Swapping side chains on a minibinder for immunity protein 21

The starting design was a 66-residue helical minibinder that could not be placed on its target with any confidence. That target was immunity protein 21 of a polymorphic toxin system from Micromonosporaceae. Nothing was tested in a lab; every structure and every change in binding here is a model's prediction.

The target sequence: MTFAMVDYHGHCETLSDPADAADWFDEQAGTIMSHGGSGQVIRFGRADGATELRVDIDVDVDLAALCWVADGAHAVEFDPVAAITVLESPDTGLITVPASRARVRAATARQAVLEYVTTGQRPTCVTWVRDPDHPDEPG

The starting binder: MNEKERMIALDAIYKVYYKEKKAGRVFTDEEARRAIREFLTRYIPEEELKIHDEVFRMYLEDLARR

The two are predicted to dock like this:
Amino acid sequence: MTFAMVDYHGHCETLSDPADAADWFDEQAGTIMSHGGSGQVIRFGRADGATELRVDIDVDVDLAALCWVADGAHAVEFDPVAAITVLESPDTGLITVPASRARVRAATARQAVLEYVTTGQRPTCVTWVRDPDHPDEPG
Amino acid sequence: MNEKERMIALDAIYKVYYKEKKAGRVFTDEEARRAIREFLTRYIPEEELKIHDEVFRMYLEDLARR
Repeated sequence: MTFAMVDYHGHCETLSDPADAADWFDEQAGTIMSHGGSGQVIRFGRADGATELRVDIDVDVDLAALCWVADGAHAVEFDPVAAITVLESPDTGLITVPASRARVRAATARQAVLEYVTTGQRPTCVTWVRDPDHPDEPG
Repeated sequence: MNEKERMIALDAIYKVYYKEKKAGRVFTDEEARRAIREFLTRYIPEEELKIHDEVFRMYLEDLARR
């Protein structure tokens, strides 16, 4: 099973195995972006497929939002603390991820990504909450 | 350089810096040029890439300030 990481510019990187995925995730998430911070959207899916796991992350403030695209579920680890600002794409630019969605630490997001690229399934290392009134769009 | 190219240029410079920190050393000019080109071609088709020399000069200016 082959997976891909897609950065906020739309560049797709093939992930060969979980160690490779860890290296790519760490490089991408840890890079200061052109807006002066690390806030960004990183997307994960099958190599030939649509995004299945969306990660809106800012390692500088240790917050991330995980979205399981198929049903719009988002991951929760703690009560809302703060919103984060992330680069979604060159066209959309900076967006605000509300505190109600930025509900995991960066390390938890990393663990979820590694589980996803190992199993091909929604990560079990975190609790998911669905939003049944808003079908999620690939993002 | 337009606004989108400027975003990509700065991202490329920061990617080189990240790789240099991970390697524990500053890249040679050849290594930096190659890394910059590799990053830029992720977003700009090779046949349309015209900013490489400018981005490398920006990298050298950033390096001088370190």

Each step made one or two swaps in the parent sequence, meaning the best design up to that point.

The first step swapped Y to N at position 43, in the binder's second helix, and predicted binding was worse. An aromatic ring gave way to a small amide, but neither version had a reliable pose to explain the loss.

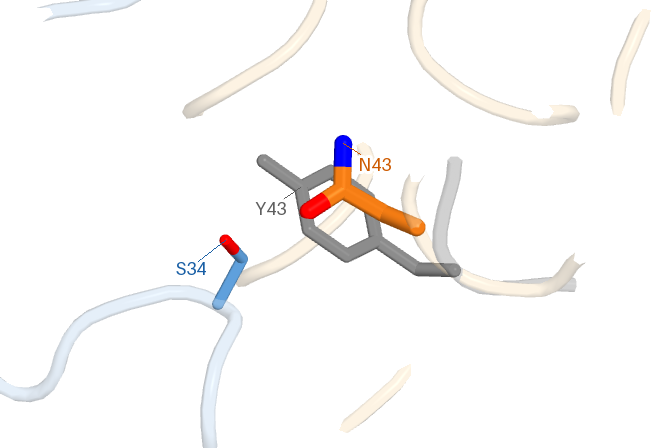
Y to N at position 43 near target S34, with the old binder overlaid on the new pose, the old side chain gray, the new one orange and the target blue. Dashes in these pictures mark polar contacts in a single prediction; only those that persist from model to model count as bonds in the text.

A variant with R to S at position 42 in the second helix and K to P at position 50 in a loop was predicted to bind less favorably than the parent sequence. Two positive charges were gone, and the placement stayed uncertain.

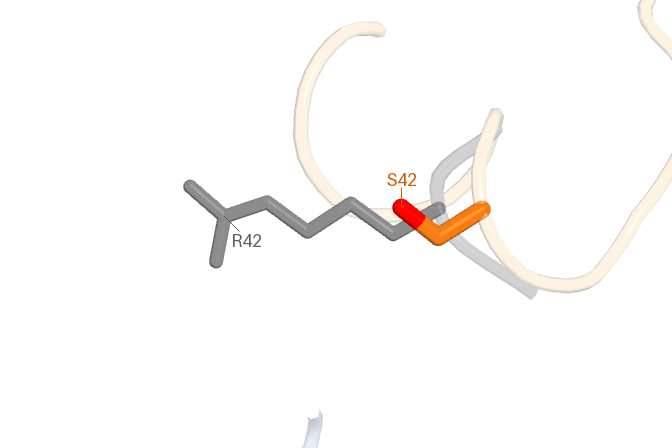
R to S at position 42, with the old binder overlaid on the new pose and no target residue near enough to draw.

Swapping D to L at position 11, in the first helix, along with Y to R at position 43 made a poorer predicted binder. With no trustworthy pose, neither swap could be singled out.

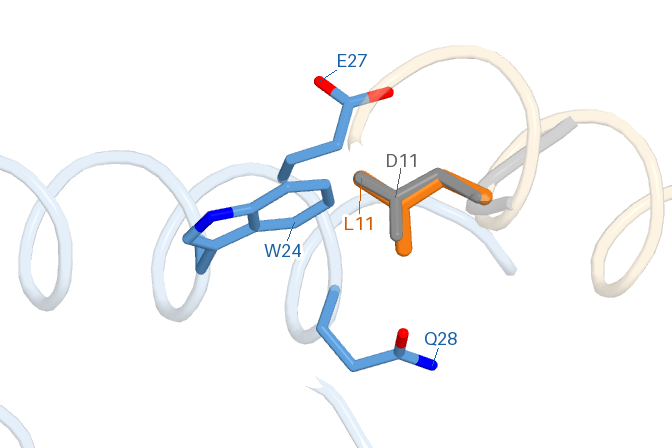
D to L at position 11 near target W24, E27 and Q28, with the old binder overlaid on the new pose.

K to H at position 22, in the first helix, came out as a computed tie with the parent sequence. The mostly neutral ring did not settle the pose and was not kept.

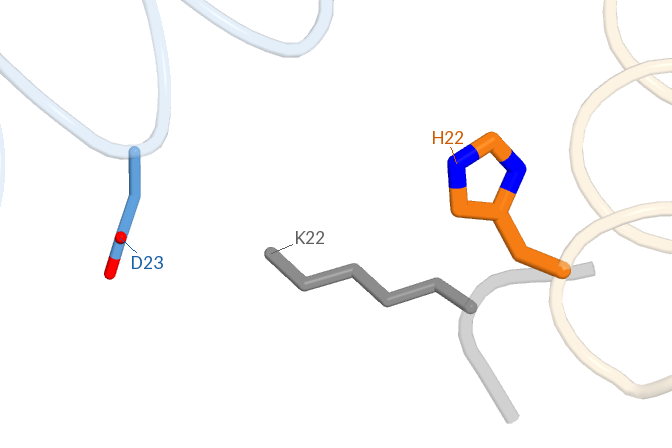
K to H at position 22, with target D23.

The binder with R to P at position 42 underperformed the parent sequence in the model. Proline may have disturbed the second helix, though there were no dependable contacts to inspect.

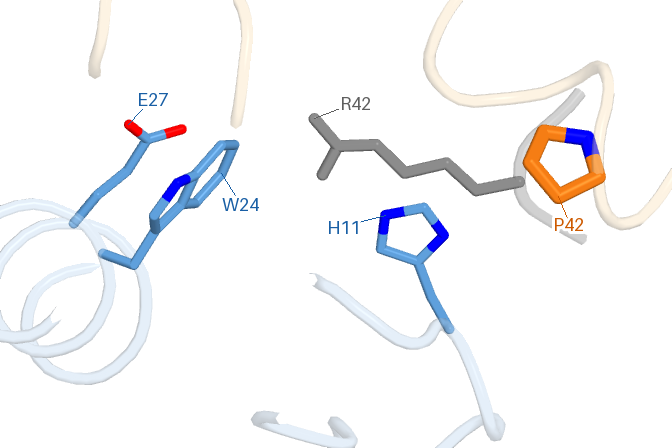
R to P at position 42, with target H11, W24 and E27.

Swapping I to L at position 8 and K to R at position 15 was expected to leave binding about the same. Both first-helix swaps were conservative, the pose remained unresolved, and neither was kept.

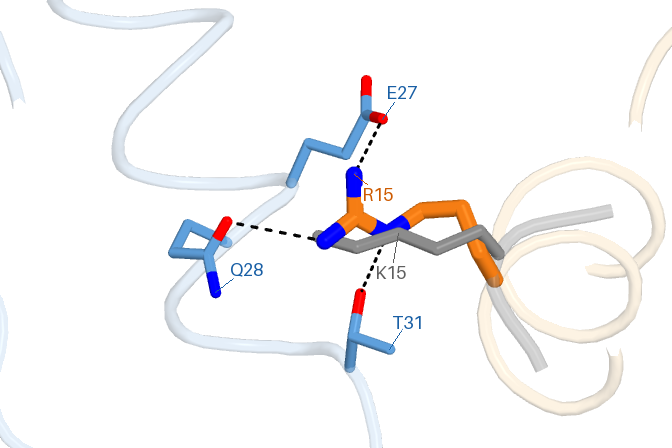
K to R at position 15, with target E27, Q28 and T31.

Under Y to L at position 14 and R to N at position 42, predicted binding was worse. The first helix lost a ring and the second a charge, again with no firm pose to interpret.

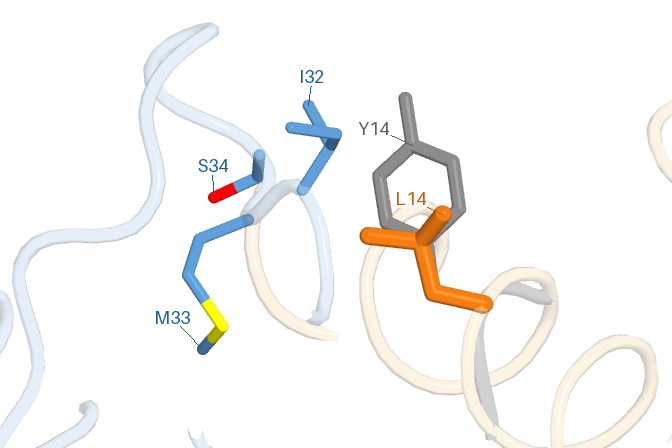
Y to L at position 14 near target I32, M33 and S34, with the old binder overlaid on the new pose.

In simulations, the variant with K to E at position 19 was predicted to bind less favorably than the parent sequence. Reversing this first-helix charge might have repelled the acid-rich target, but no reliable contacts backed that up.

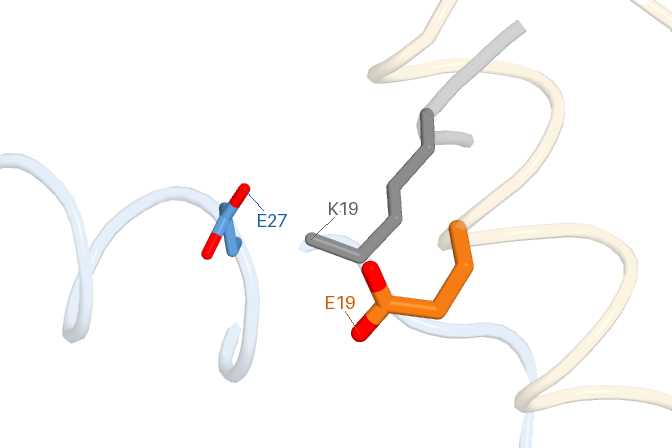
K to E at position 19, with target E27.

Combining K to R at position 15 with Y to R at position 43 made a far better predicted binder, which became the parent sequence. Where there had been no clear pose, the binder's R15 now lay against target E27, formed a salt bridge with it and hydrogen-bonded to Q28. Its R43 formed a salt bridge with target D7 and rested against H9 and H11.

Arginine's flat, charged tip can pair with acids and lie against rings, so these residues plausibly anchored one helix each. Both swaps had appeared earlier with other partners and brought no gain. They may have needed each other, or those partners may have masked their benefit.

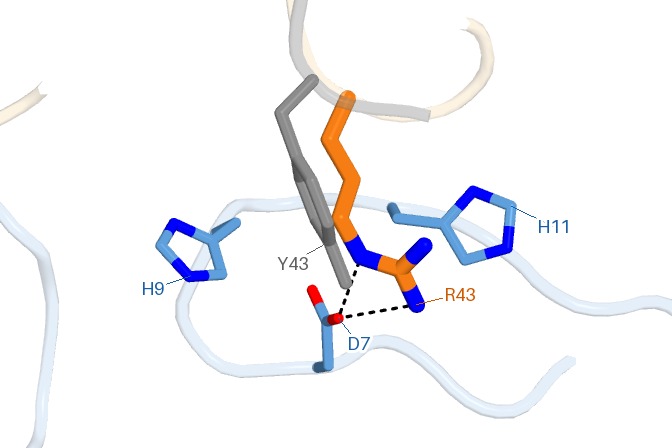
Y to R at position 43, with target D7, H9 and H11.

R to K at both positions 15 and 42 left a large computed advantage with the parent sequence. The binder's K15 kept the salt bridge to target E27, but leaned toward T31 and hydrogen-bonded there instead of to Q28. Its K42 still touched target H11 but lost arginine's backbone hydrogen bond with that residue and the salt bridge to E13. Target S34 also traded contact with binder M7 for Y14. Charge alone was apparently not enough, though the cost could not be assigned to either swap.

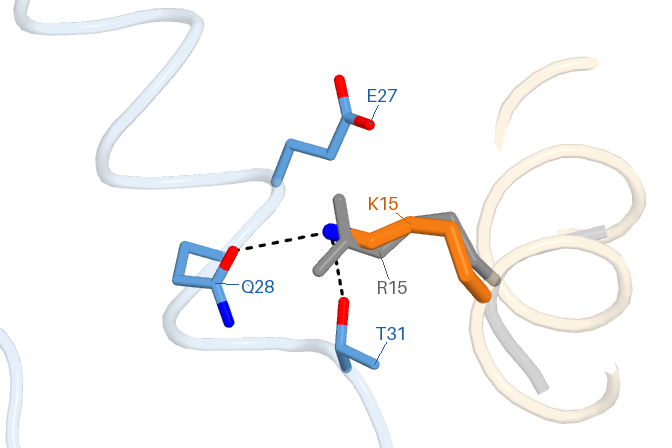
R to K at position 15, with target E27, Q28 and T31.

The binder with L to I at position 10 fell far short of the parent sequence in the model. Either side chain touched target S34 from the first helix, but binder M7 lost its own contact with S34. Isoleucine branches closer to the backbone and may have nudged the helix, although so small a change hardly explained so large a drop.

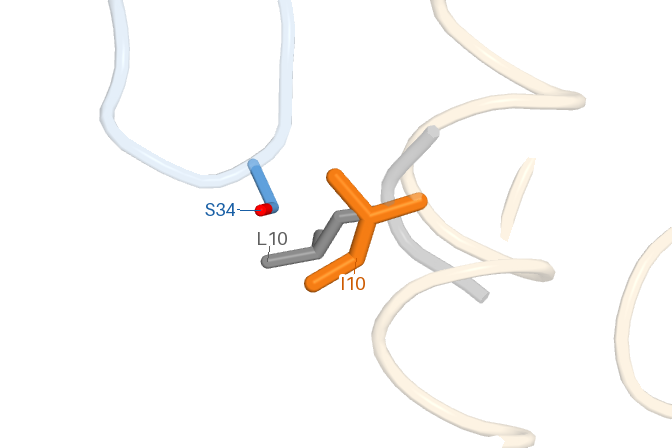
L to I at position 10, with target S34.

Swapping R to Q at position 15 was expected to compromise binding severely. Arginine had engaged target E27 and Q28, whereas the variant had no dependable pose. Shorter, neutral glutamine cannot form a salt bridge, which probably mattered beside E27.

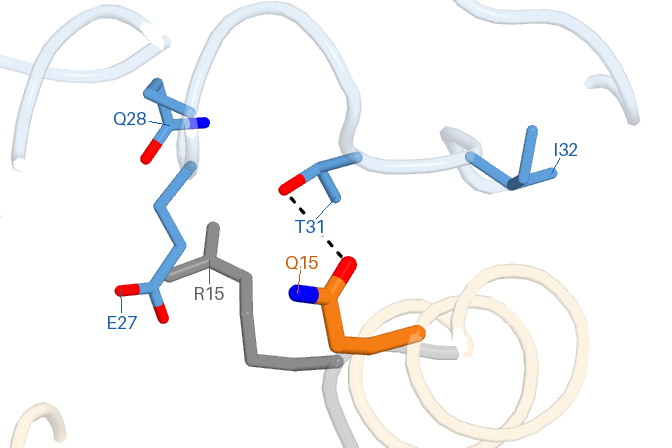
R to Q at position 15, with target E27, Q28, T31 and I32.

Under I to N at position 8, predicted binding was far worse. Isoleucine had nestled against target H9, and asparagine hydrogen-bonded to it instead. A polar group must shed water to make such a bond, so the exchange may not have repaid the lost nonpolar contact.

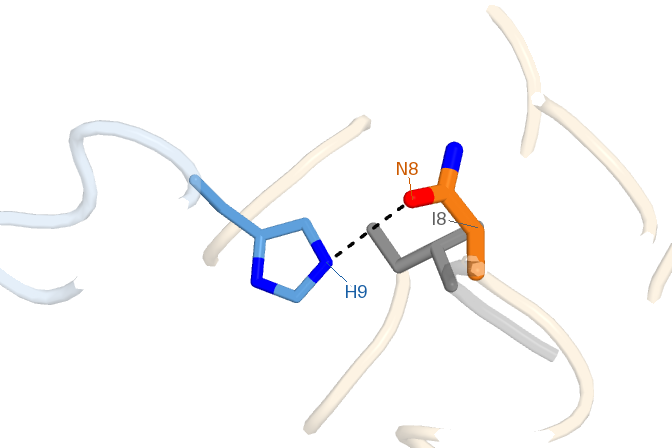
I to N at position 8, with target H9.

The variant with M to R at position 7 and R to H at position 15 was predicted to bind far less favorably than the parent sequence. In the first helix, M7 had fitted among target Y8, S34 and P90 while R15 held E27; afterward the binder could not be placed reliably. A charge in methionine's snug site, the loss of arginine's reach and charge, or both could have been responsible.

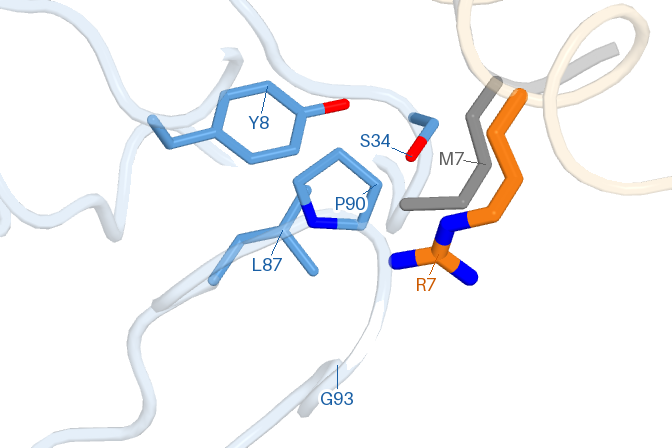
M to R at position 7, with target Y8, S34, L87, P90 and G93.

Y to L at position 14, on its own, made a far poorer predicted binder. Tyrosine had covered the target's hydrophobic I32 and M33, and with leucine the pose became uncertain. Leucine is also greasy, which suggested that this patch needed the ring's breadth or reach.

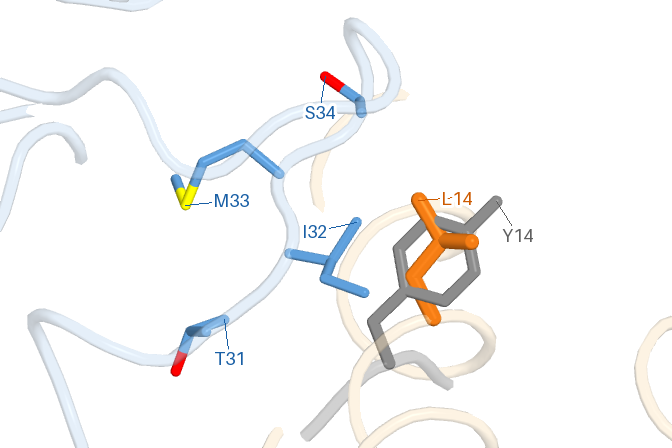
Y to L at position 14, with target T31, I32, M33 and S34.

For Y to N at position 18, the computed advantage went to the parent sequence by a wide margin. This first-helix tyrosine had lain across target E27, G30 and T31 and hydrogen-bonded to the backbone of D26. Asparagine was probably too short to do both jobs, and no clear pose survived.

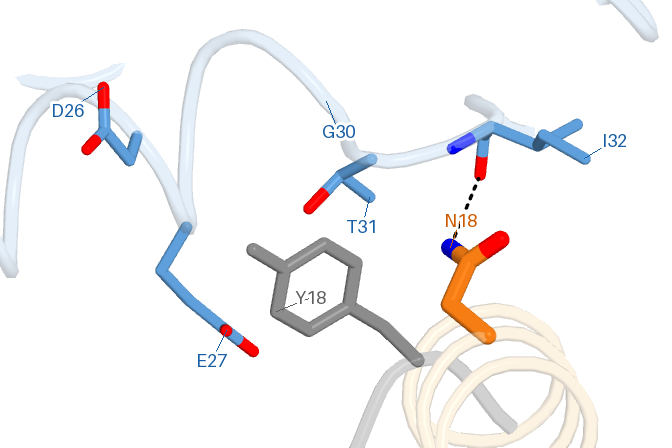
Y to N at position 18, with target D26, E27, G30, T31 and I32.

The binder with K to R at position 4 underperformed the parent sequence in the model. Near the start of the first helix, lysine had touched target P90 and formed a salt bridge with D91. Arginine kept only the P90 contact, perhaps because its larger tip fitted poorly beside the acid.

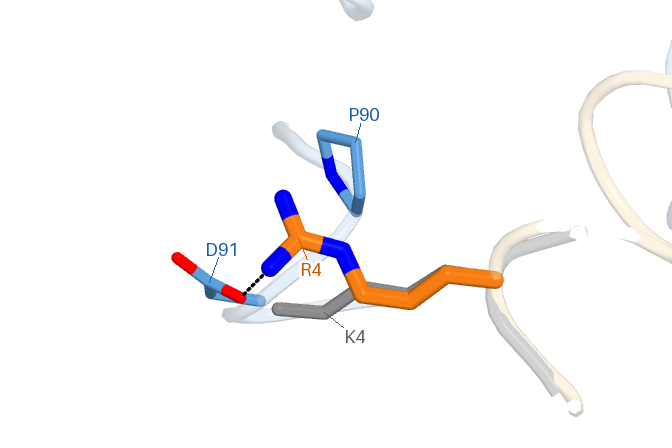
K to R at position 4, with target P90 and D91.

Swapping R to K at position 43 was expected to weaken binding greatly. Arginine's hold on target D7, H9 and H11 gave way to an uncertain placement. Since the charge was unchanged, arginine's length and flat tip were the likely missing ingredients.

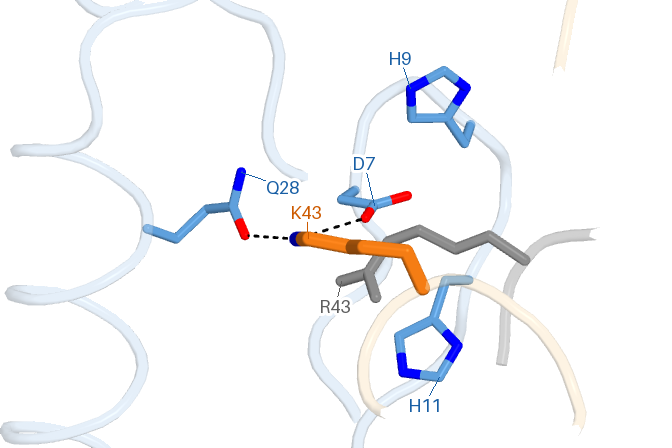
R to K at position 43, with target D7, H9, H11 and Q28.

Under K to R at position 19, predicted binding was better, and the swap was kept. Lysine had already formed a salt bridge with target E27; arginine preserved it and also settled against that residue. The closer fit probably helped, and a nearby acid was consistent with the earlier loss from glutamate at this position.

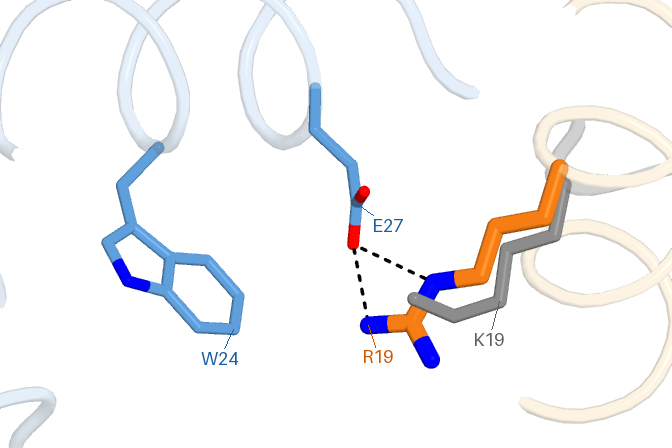
K to R at position 19, with target W24 and E27.

The best design overall carried K to R at positions 15 and 19 and Y to R at position 43. It had a confidently modelled interface and was predicted to bind far better than the start.

Its sequence: MNEKERMIALDAIYRVYYREKKAGRVFTDEEARRAIREFLTRRIPEEELKIHDEVFRMYLEDLARR

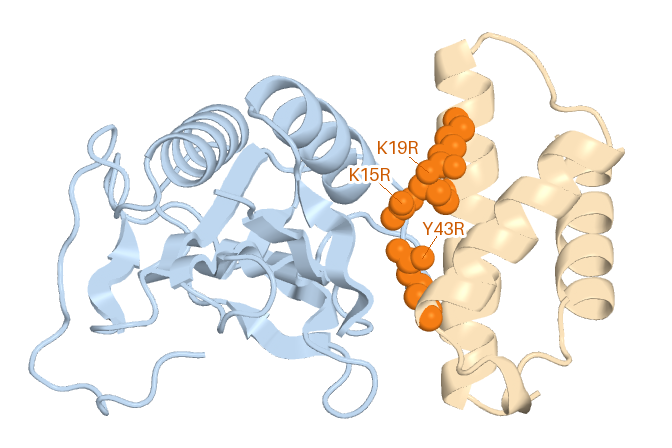
The whole final complex, with the target pale blue, the binder pale orange and the side chains that differ from the start as orange spheres.

The predictions favored a binder that met this target's acids with arginine from both helices: positions 15 and 19 at target E27, position 43 at D7 and the nearby histidines, and probably position 42 at E13. Position 4 did better with lysine, paired with target D91. Along the first helix, they favored tyrosine at 14 over target I32 and M33, tyrosine at 18 reaching the backbone of D26, and nonpolar side chains at 8 and 10, with leucine preferred at 10. The binder's M7 and hydrogen-bonding D11 also engaged target Y8 and S34, though neither was swapped alone.

The changes to avoid, by these predictions, were shrinking those tyrosines, trading nonpolar contact at position 8 for a hydrogen bond, and removing positive charge near target E27. Similar side chains were no safe substitute either, as isoleucine at 10 and lysine at 43 each carried a large predicted cost.